# Side-chain changes in a nanobody directed at a DUF1292 domain-containing protein

A proline near the amino terminus gave the site on the target, a DUF1292 domain-containing protein, its most distinctive feature: a rigid, nonpolar ring set in a loop. The rest of the site combined polar and aliphatic strand residues with further loops.

Target sequence: MDPFNIKTGFGEHEVTLTILPHENGYYKVIYFGGVLGAVRYENDTDLWEVVPPEEVEAGDLPLYQDDLSGDRLKIVLDEETVDEIGEEIEQMINQK

Starting nanobody sequence: EVQLVESGGGLVQAGGSLRLSCVASGITSLSNYLAWYRQPPGNERDWVATISDGETYYADSVKGRFTVSRDNAKNTLYLQMNSLEPEDTATYYCWDLLYEIWGQGTLVTVSS

Backbone model:
């Protein structure tokens, strides 16, 4: 499955995330070369949710580590952020 | 049978420059989602730079000194490394996210 970029906003800031679809039906979220985590649409709740870390197959990529300078926007996969990521994923999927 | 092959590594003095190359064999072209990682001796593999669908990103430790690029006509990914420091000593790997494959790596050693 092909990876794709999405953009999500935080006030006046915008970040680019790379999304890697996984065959188990979730999407890995990649930020600055590392895996932040993964998200999945849950049919039971009709919401996008964070995949528990123990269910995520990290593969060969490292887990995301914060940079030493602290200049990078911190991305936390909270409910609002996951909703925005899910909306962007849906837009990419529906174009197919 | 798909392989990525890095080249261009070597021994260089601090302050010097190197350009690394990465080519693919067994496929018609590199994908649009490529990155460089490096593994310093005795350490884990660290992300260095990404060129992804025409956008470039860099680790803070290399920003301003390294440039990632690709030449679509030559099907080649490049990493231009300037102002090298001993801390840049590592084996450098290219990664194609679509095929989820690594190369064998090319060693860069920066002497003080």
């Amino acid at each position: 499955m092909d990876p794709f970029n999405i953009k999500t906003g935080f006030g006046e800031h915008e970040v680019t995330l790379t999304i890697l679809p996984h065959e188990n039906g979730y999407y890995k979220v990649i930020y600055f070369g590392g895996v932040l985590g993964a998200v999945r649409y849950e049919n039971d709740t009709d919401l996008w949710e964070v995949v528990p870390p123990e269910e995520v197959e990290a593969g060969d990529l490292p887990l995301y580590q914060d940079d030493l300078s602290g200049d990078r926007l911190k991305i936390v996969l909270d409910e609002e952020t996951v909703d925005e990521i899910g909306e962007e994923i849906e837009q990419m999927i529906n174009q197919k | 049978e798909v392989q990525l092959v890095e080249s261009g590594g070597g021994l260089v003095q601090a302050g010097g420059s190197l350009r690394l190359s990465c080519v693919a064999s067994g496929i018609t072209s590199l994908s649009n989602y490529l990155a460089w990682y490096r593994q310093p001796p005795g350490n884990e593999r660290d992300w260095v730079a990404t060129i992804s669908d025409g956008e470039t990103y860099y680790a803070d430790s290399v920003k301003g000194r390294f440039t990632v690029s690709r030449d679509n006509a030559k099907n080649t990914l490049y990493l231009q490394m300037n102002s090298l420091e001993p801390e840049d000593t590592a084996t450098y790997y290219c990664w194609d996210l679509l095929y989820e494959i690594w190369g064998q790596g090319t060693l860069v050693t920066v002497s003080s």

All structures and binding outcomes described here were predicted by computer, and none was measured experimentally. Residues are numbered sequentially along each chain, without an antibody numbering scheme.

In the starting model, binder Tyr33 in CDR1 and Leu97 and Leu98 in CDR3 lay against that proline, Pro3. CDR2 made polar contacts with target Asn5, Lys7 and Thr16. Binder Tyr37, Trp47, Trp95 and Trp102 covered target loop residues Phe32, Gly33 and Asp60 to Pro62. Each round changed the best binder so far, the parent sequence, and was judged against it.

1. The first round introduced D53E/Y57F into CDR2. Asp53 had only grazed target Asn5, while Tyr57 had rested on target Thr16 and hydrogen-bonded to it. The modelled interface improved, and both changes were carried forward. Glu53 lay against Asn5 and hydrogen-bonded to its backbone, plausibly because the extra methylene extended its reach. Phe57, lacking a hydroxyl, gave up the hydrogen bond but touched both Thr16 and target Phe32.

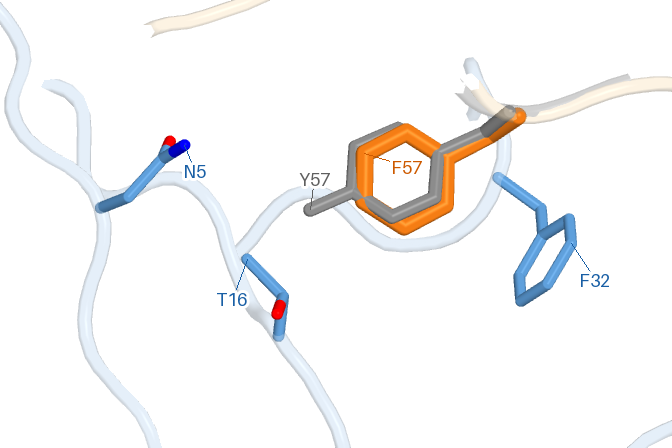
Y57F beside target Asn5, Thr16 and Phe32, with the old side chain gray, the new one orange and target residues blue. Here and below, any dashes link polar atoms that lie close in one sampled model; a bond that most other predictions lack is treated as absent in the text.

2. L98T/E100Q altered CDR3, where Leu98 had contacted target Asp2 and Pro3, and Glu100 had brushed target Leu20 and Asp60. The variant was superior by the score and became the parent sequence. Thr98 retained the Pro3 contact, Gln100 remained peripheral, and binder Tyr33 gained contact with target Thr18. Removing a negative charge near target Asp60 may have helped, although the two changes were not separated.

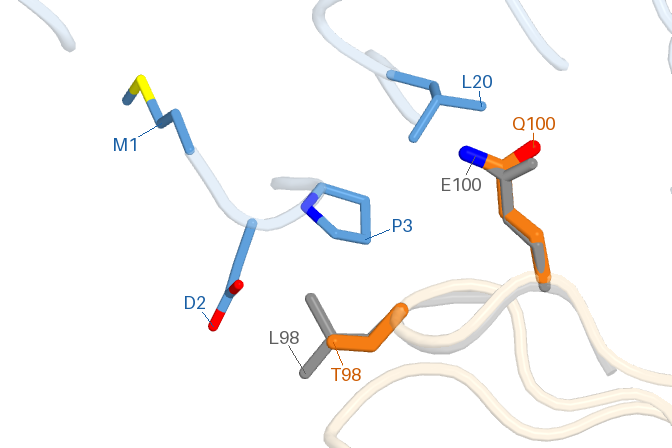
L98T/E100Q with target Met1, Asp2, Pro3 and Leu20.

3. Y58I/Q100V replaced two marginal residues, Tyr58 near target Phe32 and Arg72, and Gln100 near target Leu20 and Asp60. The result was a predicted loss, and neither change was kept. Ile58 only skimmed Phe32, and Val100 had no stable contact. Binder Ser52 and Glu55 gained hydrogen bonds, but binder Trp102 lost its packing against target Leu61, which may have outweighed them.

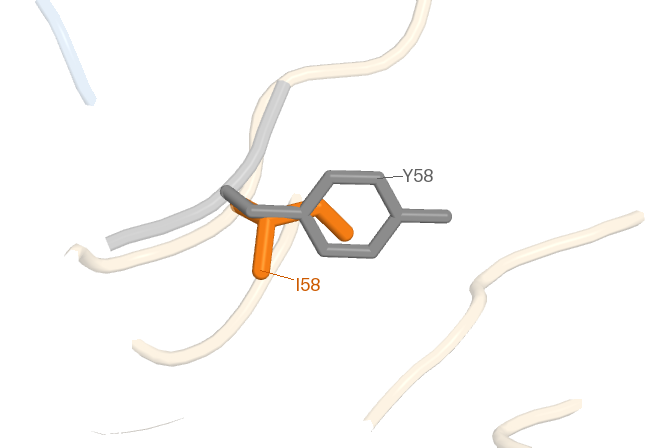
Y58I, with no target residue close enough to be drawn.

4. E53D restored the original aspartate in place of Glu53, which had hydrogen-bonded to the backbone of target Asn5. Predicted affinity was lower, so glutamate stayed. Asp53 scarcely reached Asn5. Since the charge was unchanged, side-chain length was the likely cause, suggesting that D53E had contributed to the gain in round 1.

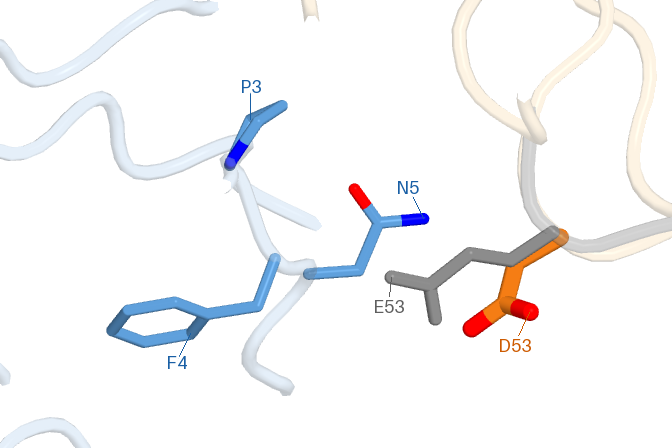
E53D beside target Pro3, Phe4 and Asn5.

5. F57N put a small amide in place of the ring lying against target Thr16 and Phe32. The change was predicted to be harmless, but offered no advantage and was not adopted. Asn57 kept only the Phe32 contact, while binder Glu55 now touched and hydrogen-bonded to Thr16, perhaps compensating for the missing ring.

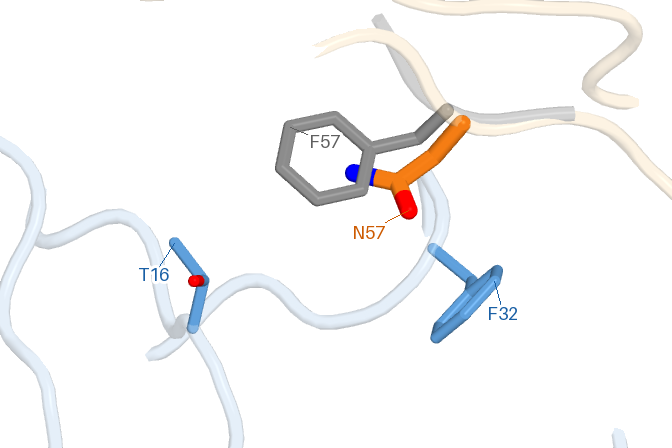
F57N with target Thr16 and Phe32.

6. S52W/W95F enlarged a CDR2 residue and reduced one in CDR3. Ser52 had hydrogen-bonded to target Asn5, and Trp95 had covered target Asp60 and Leu61. The modelled interface deteriorated sharply, and the pair was discarded. Trp52 touched Asn5 without a hydrogen bond, binder Glu53 lost its hold on that residue, and Phe95 reached only Leu61. Crowding around Asn5 and reduced coverage of the target loop could each have contributed.

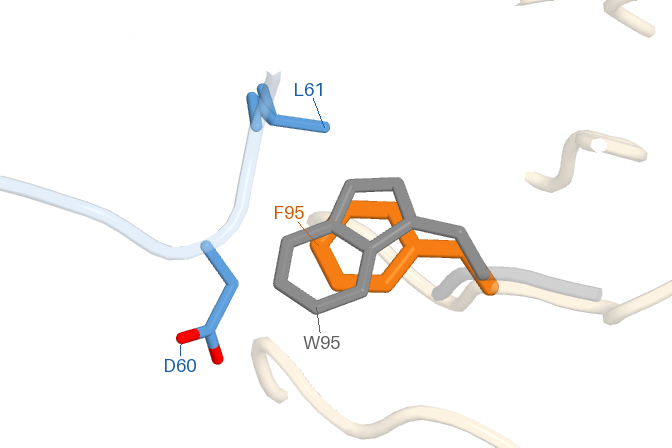
W95F beside target Asp60 and Leu61.

7. E53I/T98N exchanged the glutamate bonded to target Asn5 and the threonine resting on target Pro3. A large predicted loss left the parent sequence in place. Asn98 still touched Pro3, but Ile53 made no persistent contact, and binder Asp60 lost its hydrogen bond to target Ser69. An aliphatic side chain cannot replace the glutamate's hydrogen bond, which probably explained part of the loss.

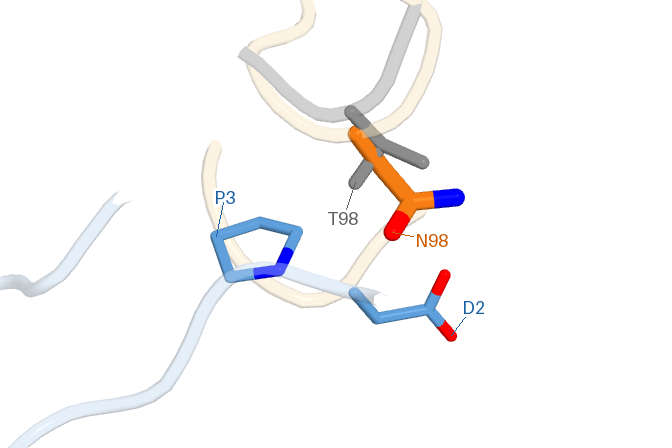
T98N with target Asp2 and Pro3.

8. E53F/Q100W placed aromatic rings where Glu53 had engaged target Asn5 and Gln100 had lightly touched target Leu20 and Asp60. This variant was far inferior by the score and was dropped. No reliable binding geometry emerged, so new contacts could not be assigned. Loss of the Glu53 hydrogen bond and the added bulk were both possible causes.

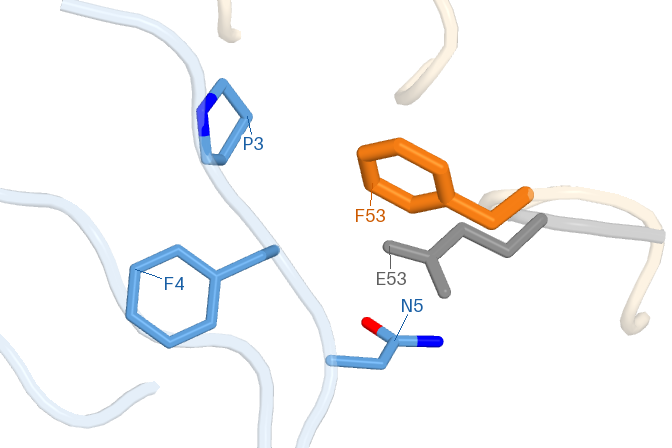
E53F with target Pro3, Phe4 and Asn5.

9. E53T/T98E swapped the residue types that had contacted target Asn5 and Pro3, respectively. Predicted affinity was much lower, and the parent sequence stood. The binder could not be placed with confidence. Threonine may have been too short to reach the Asn5 backbone, and Glu98 may have been repelled by target Asp2, but neither effect was isolated.

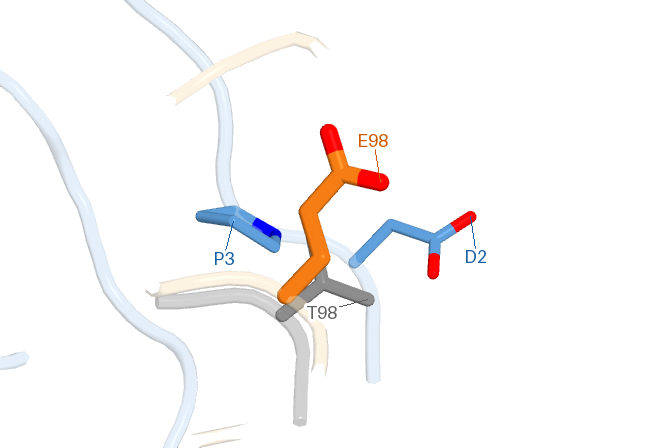
T98E with target Asp2 and Pro3.

10. Y58H/L97M changed Tyr58, at the fringe of target Phe32 and Arg72, and Leu97, seated against target Pro3, Leu20 and Ile30. The variant was about level by the score and was not retained. His58 remained marginal. Met97 kept the leucine's partners and added target Thr18, which binder Tyr33 ceased to touch. This largely hydrophobic patch appeared to accept either nonpolar side chain.

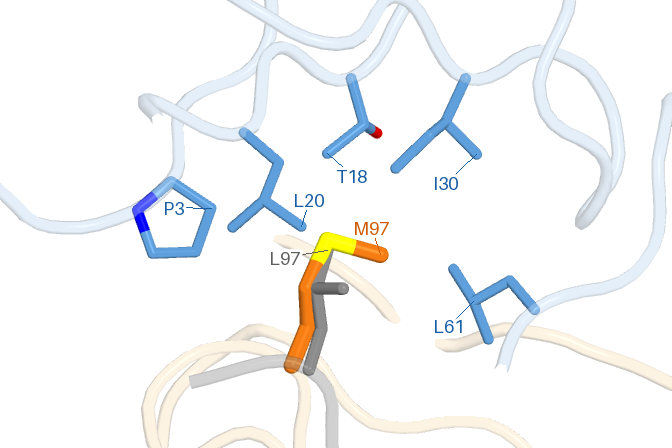
L97M among target Pro3, Thr18, Leu20, Ile30 and Leu61.

11. Y33R/E55T replaced the tyrosine lying on target Thr18 and the glutamate that formed a salt bridge with target Lys7. The pair was predicted to be very harmful and was set aside. The model settled on no dependable arrangement of the complex. Removing the salt bridge, or bringing a long cationic side chain to a partly nonpolar surface, might have been responsible.

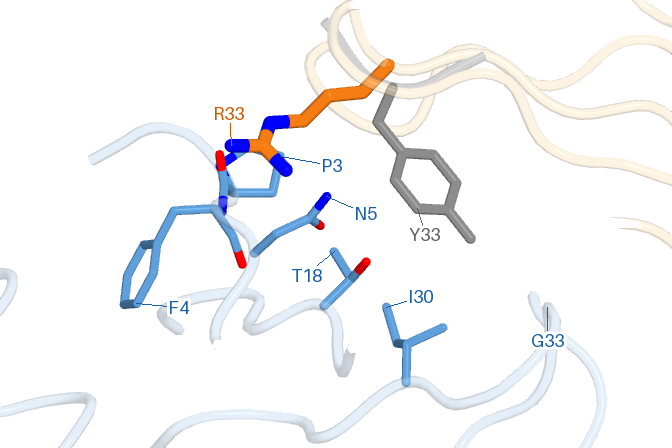
Y33R laid onto the earlier design's pose, with target Pro3, Phe4, Asn5, Thr18, Ile30 and Gly33.

12. S52D substituted a carboxylate for the hydroxyl that had hydrogen-bonded to target Asn5. The predicted loss was large, and serine was retained. The binder's placement was too uncertain for contacts to be read. Together with round 6, this suggested a need for a small, neutral polar residue, and an added charge near binder Glu53 and Glu55 may have been especially unfavorable.

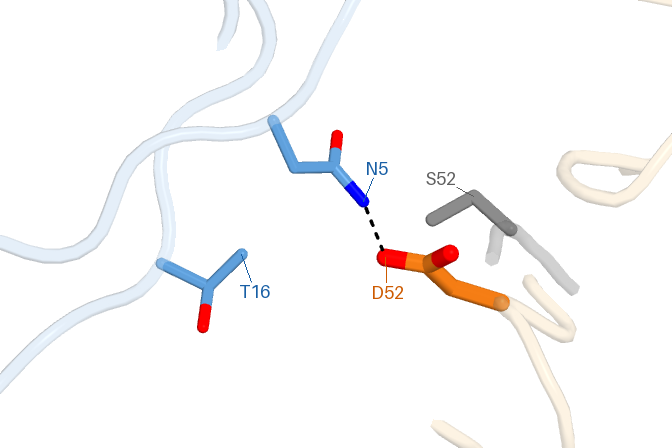
S52D with target Asn5 and Thr16.

13. Y33H introduced a smaller ring into CDR1, where Tyr33 had rested against target Thr18. The modelled interface improved greatly, making this variant the parent sequence. His33 lay against target Pro3 and Phe4 and hydrogen-bonded to the Pro3 backbone. Binder Ser52 added a backbone hydrogen bond to target Asn5, and binder Glu55 gained packing and a hydrogen bond at target Thr16. The compact imidazole probably offered a well-placed donor to the proline's carbonyl while letting CDR2 settle against the target strands.

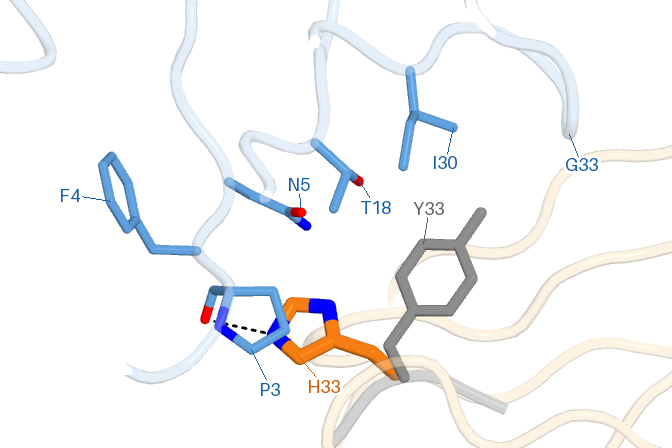
Y33H among target Pro3, Phe4, Asn5, Thr18, Ile30 and Gly33.

14. Q100Y replaced the glutamine that only brushed target Leu20 and Asp60. The variant was inferior by the score and was not kept. Tyr100 nevertheless packed against both residues and hydrogen-bonded to the backbone of target Asp60, which also gained a hydrogen bond from binder Trp102. These added contacts did not explain the result.

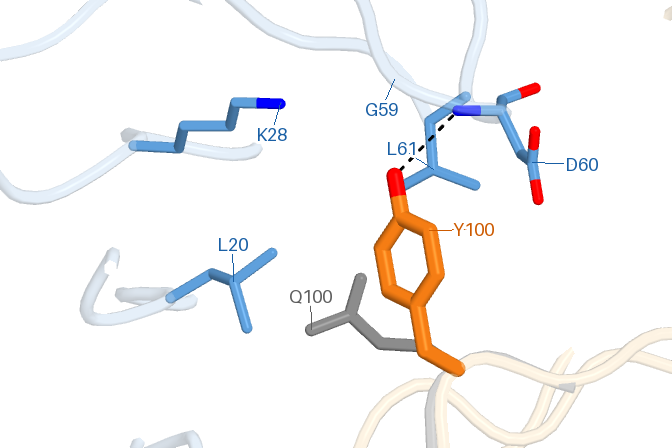
Q100Y with target Leu20, Lys28, Gly59, Asp60 and Leu61.

15. Q100V, now made alone, put a short branched side chain in place of the same glutamine at the edge of target Leu20 and Asp60. Predicted affinity was far lower, and the change was rejected. As in round 3, Val100 found no lasting partner on the target. So little contact was lost that an indirect effect, perhaps on the shape of CDR3, seemed more likely.

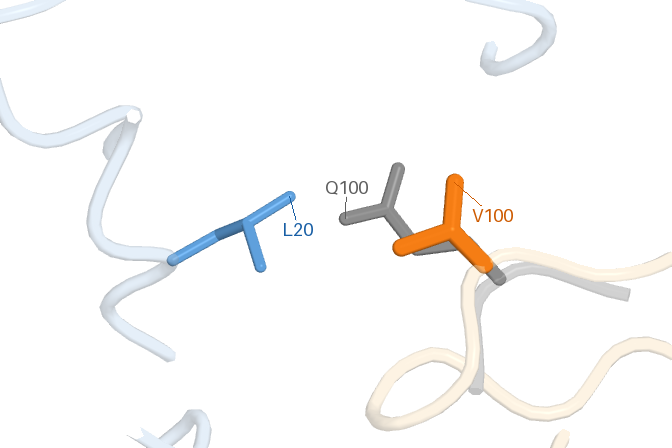
Q100V with target Leu20.

16. Q100R brought a positive charge to the position where glutamine had skimmed target Leu20 and Asp60. It was predicted to be harmful, so Gln100 remained. Arg100 lay along Leu20 and hydrogen-bonded to the backbone of target Pro21, but formed no salt bridge with target Asp60. The contacts again left the loss unexplained.

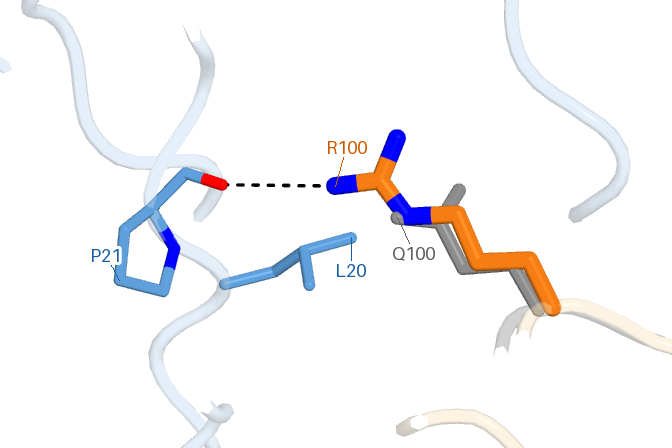
Q100R beside target Leu20 and Pro21.

17. F57I exchanged the ring contacting target Thr16 and Phe32 for an aliphatic side chain. Predicted affinity was essentially unchanged, and the parent sequence was kept. Ile57 touched only Phe32, and binder Ser52 lost its backbone hydrogen bond to target Asn5. As with asparagine in round 5, an aromatic ring appeared dispensable here.

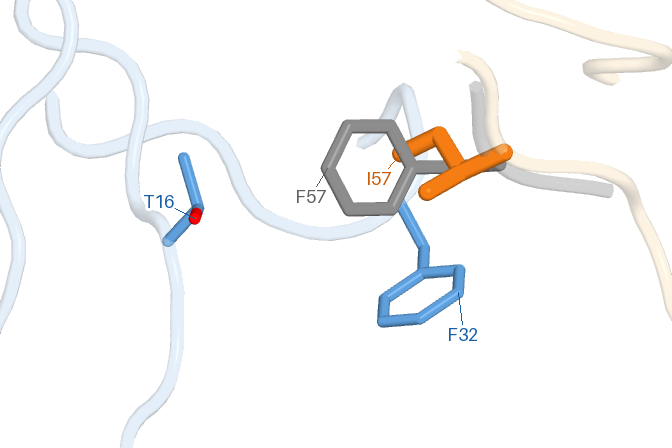
F57I with target Thr16 and Phe32.

The best design overall came from round 13. It carried Y33H/D53E/Y57F/L98T/E100Q, was far superior to the start by the score, and had a confidently predicted interface.

Final nanobody sequence: EVQLVESGGGLVQAGGSLRLSCVASGITSLSNHLAWYRQPPGNERDWVATISEGETFYADSVKGRFTVSRDNAKNTLYLQMNSLEPEDTATYYCWDLTYQIWGQGTLVTVSS

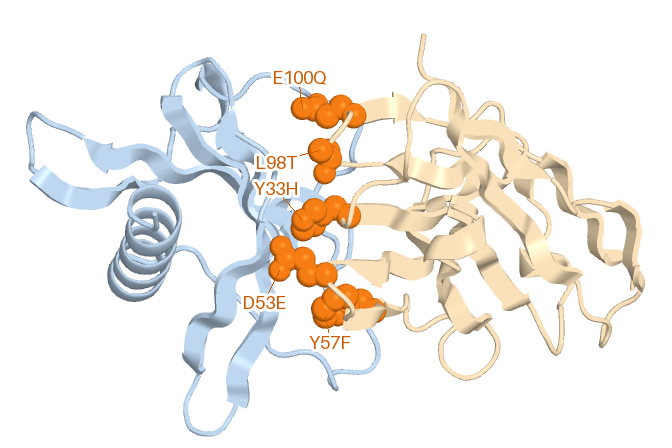
The whole final complex, with the target pale blue, the binder pale orange and side chains that differ from the start as orange spheres.

For this target, the predictions favored a binder that made well-placed hydrogen bonds along the segment from Pro3 to Asn5. That meant histidine at binder position 33, a small neutral serine at 52, and glutamate, with its longer reach than aspartate, at 53. Binder Glu55 extended this polar network to target Lys7 and Thr16. A nonpolar residue at 97, leucine or apparently methionine, suited target Pro3, Leu20 and Ile30, with binder Thr98 alongside at target Asp2 and Pro3. Binder Tyr37, Trp47, Trp95 and Trp102 supplied aromatic cover for the target loops, and binder Asp60 paired with target Ser69 and Arg72, although none of these was changed alone. Position 57 tolerated aromatic, aliphatic and amide side chains.

The predictions disfavored aspartate at binder positions 52 and 53, as well as combinations that put bulk at 52, a hydrophobic residue at 53, or arginine at 33 with loss of Glu55. At position 100 they preferred a lightly engaged glutamine to valine, tyrosine or arginine, even where the replacement touched more of the target.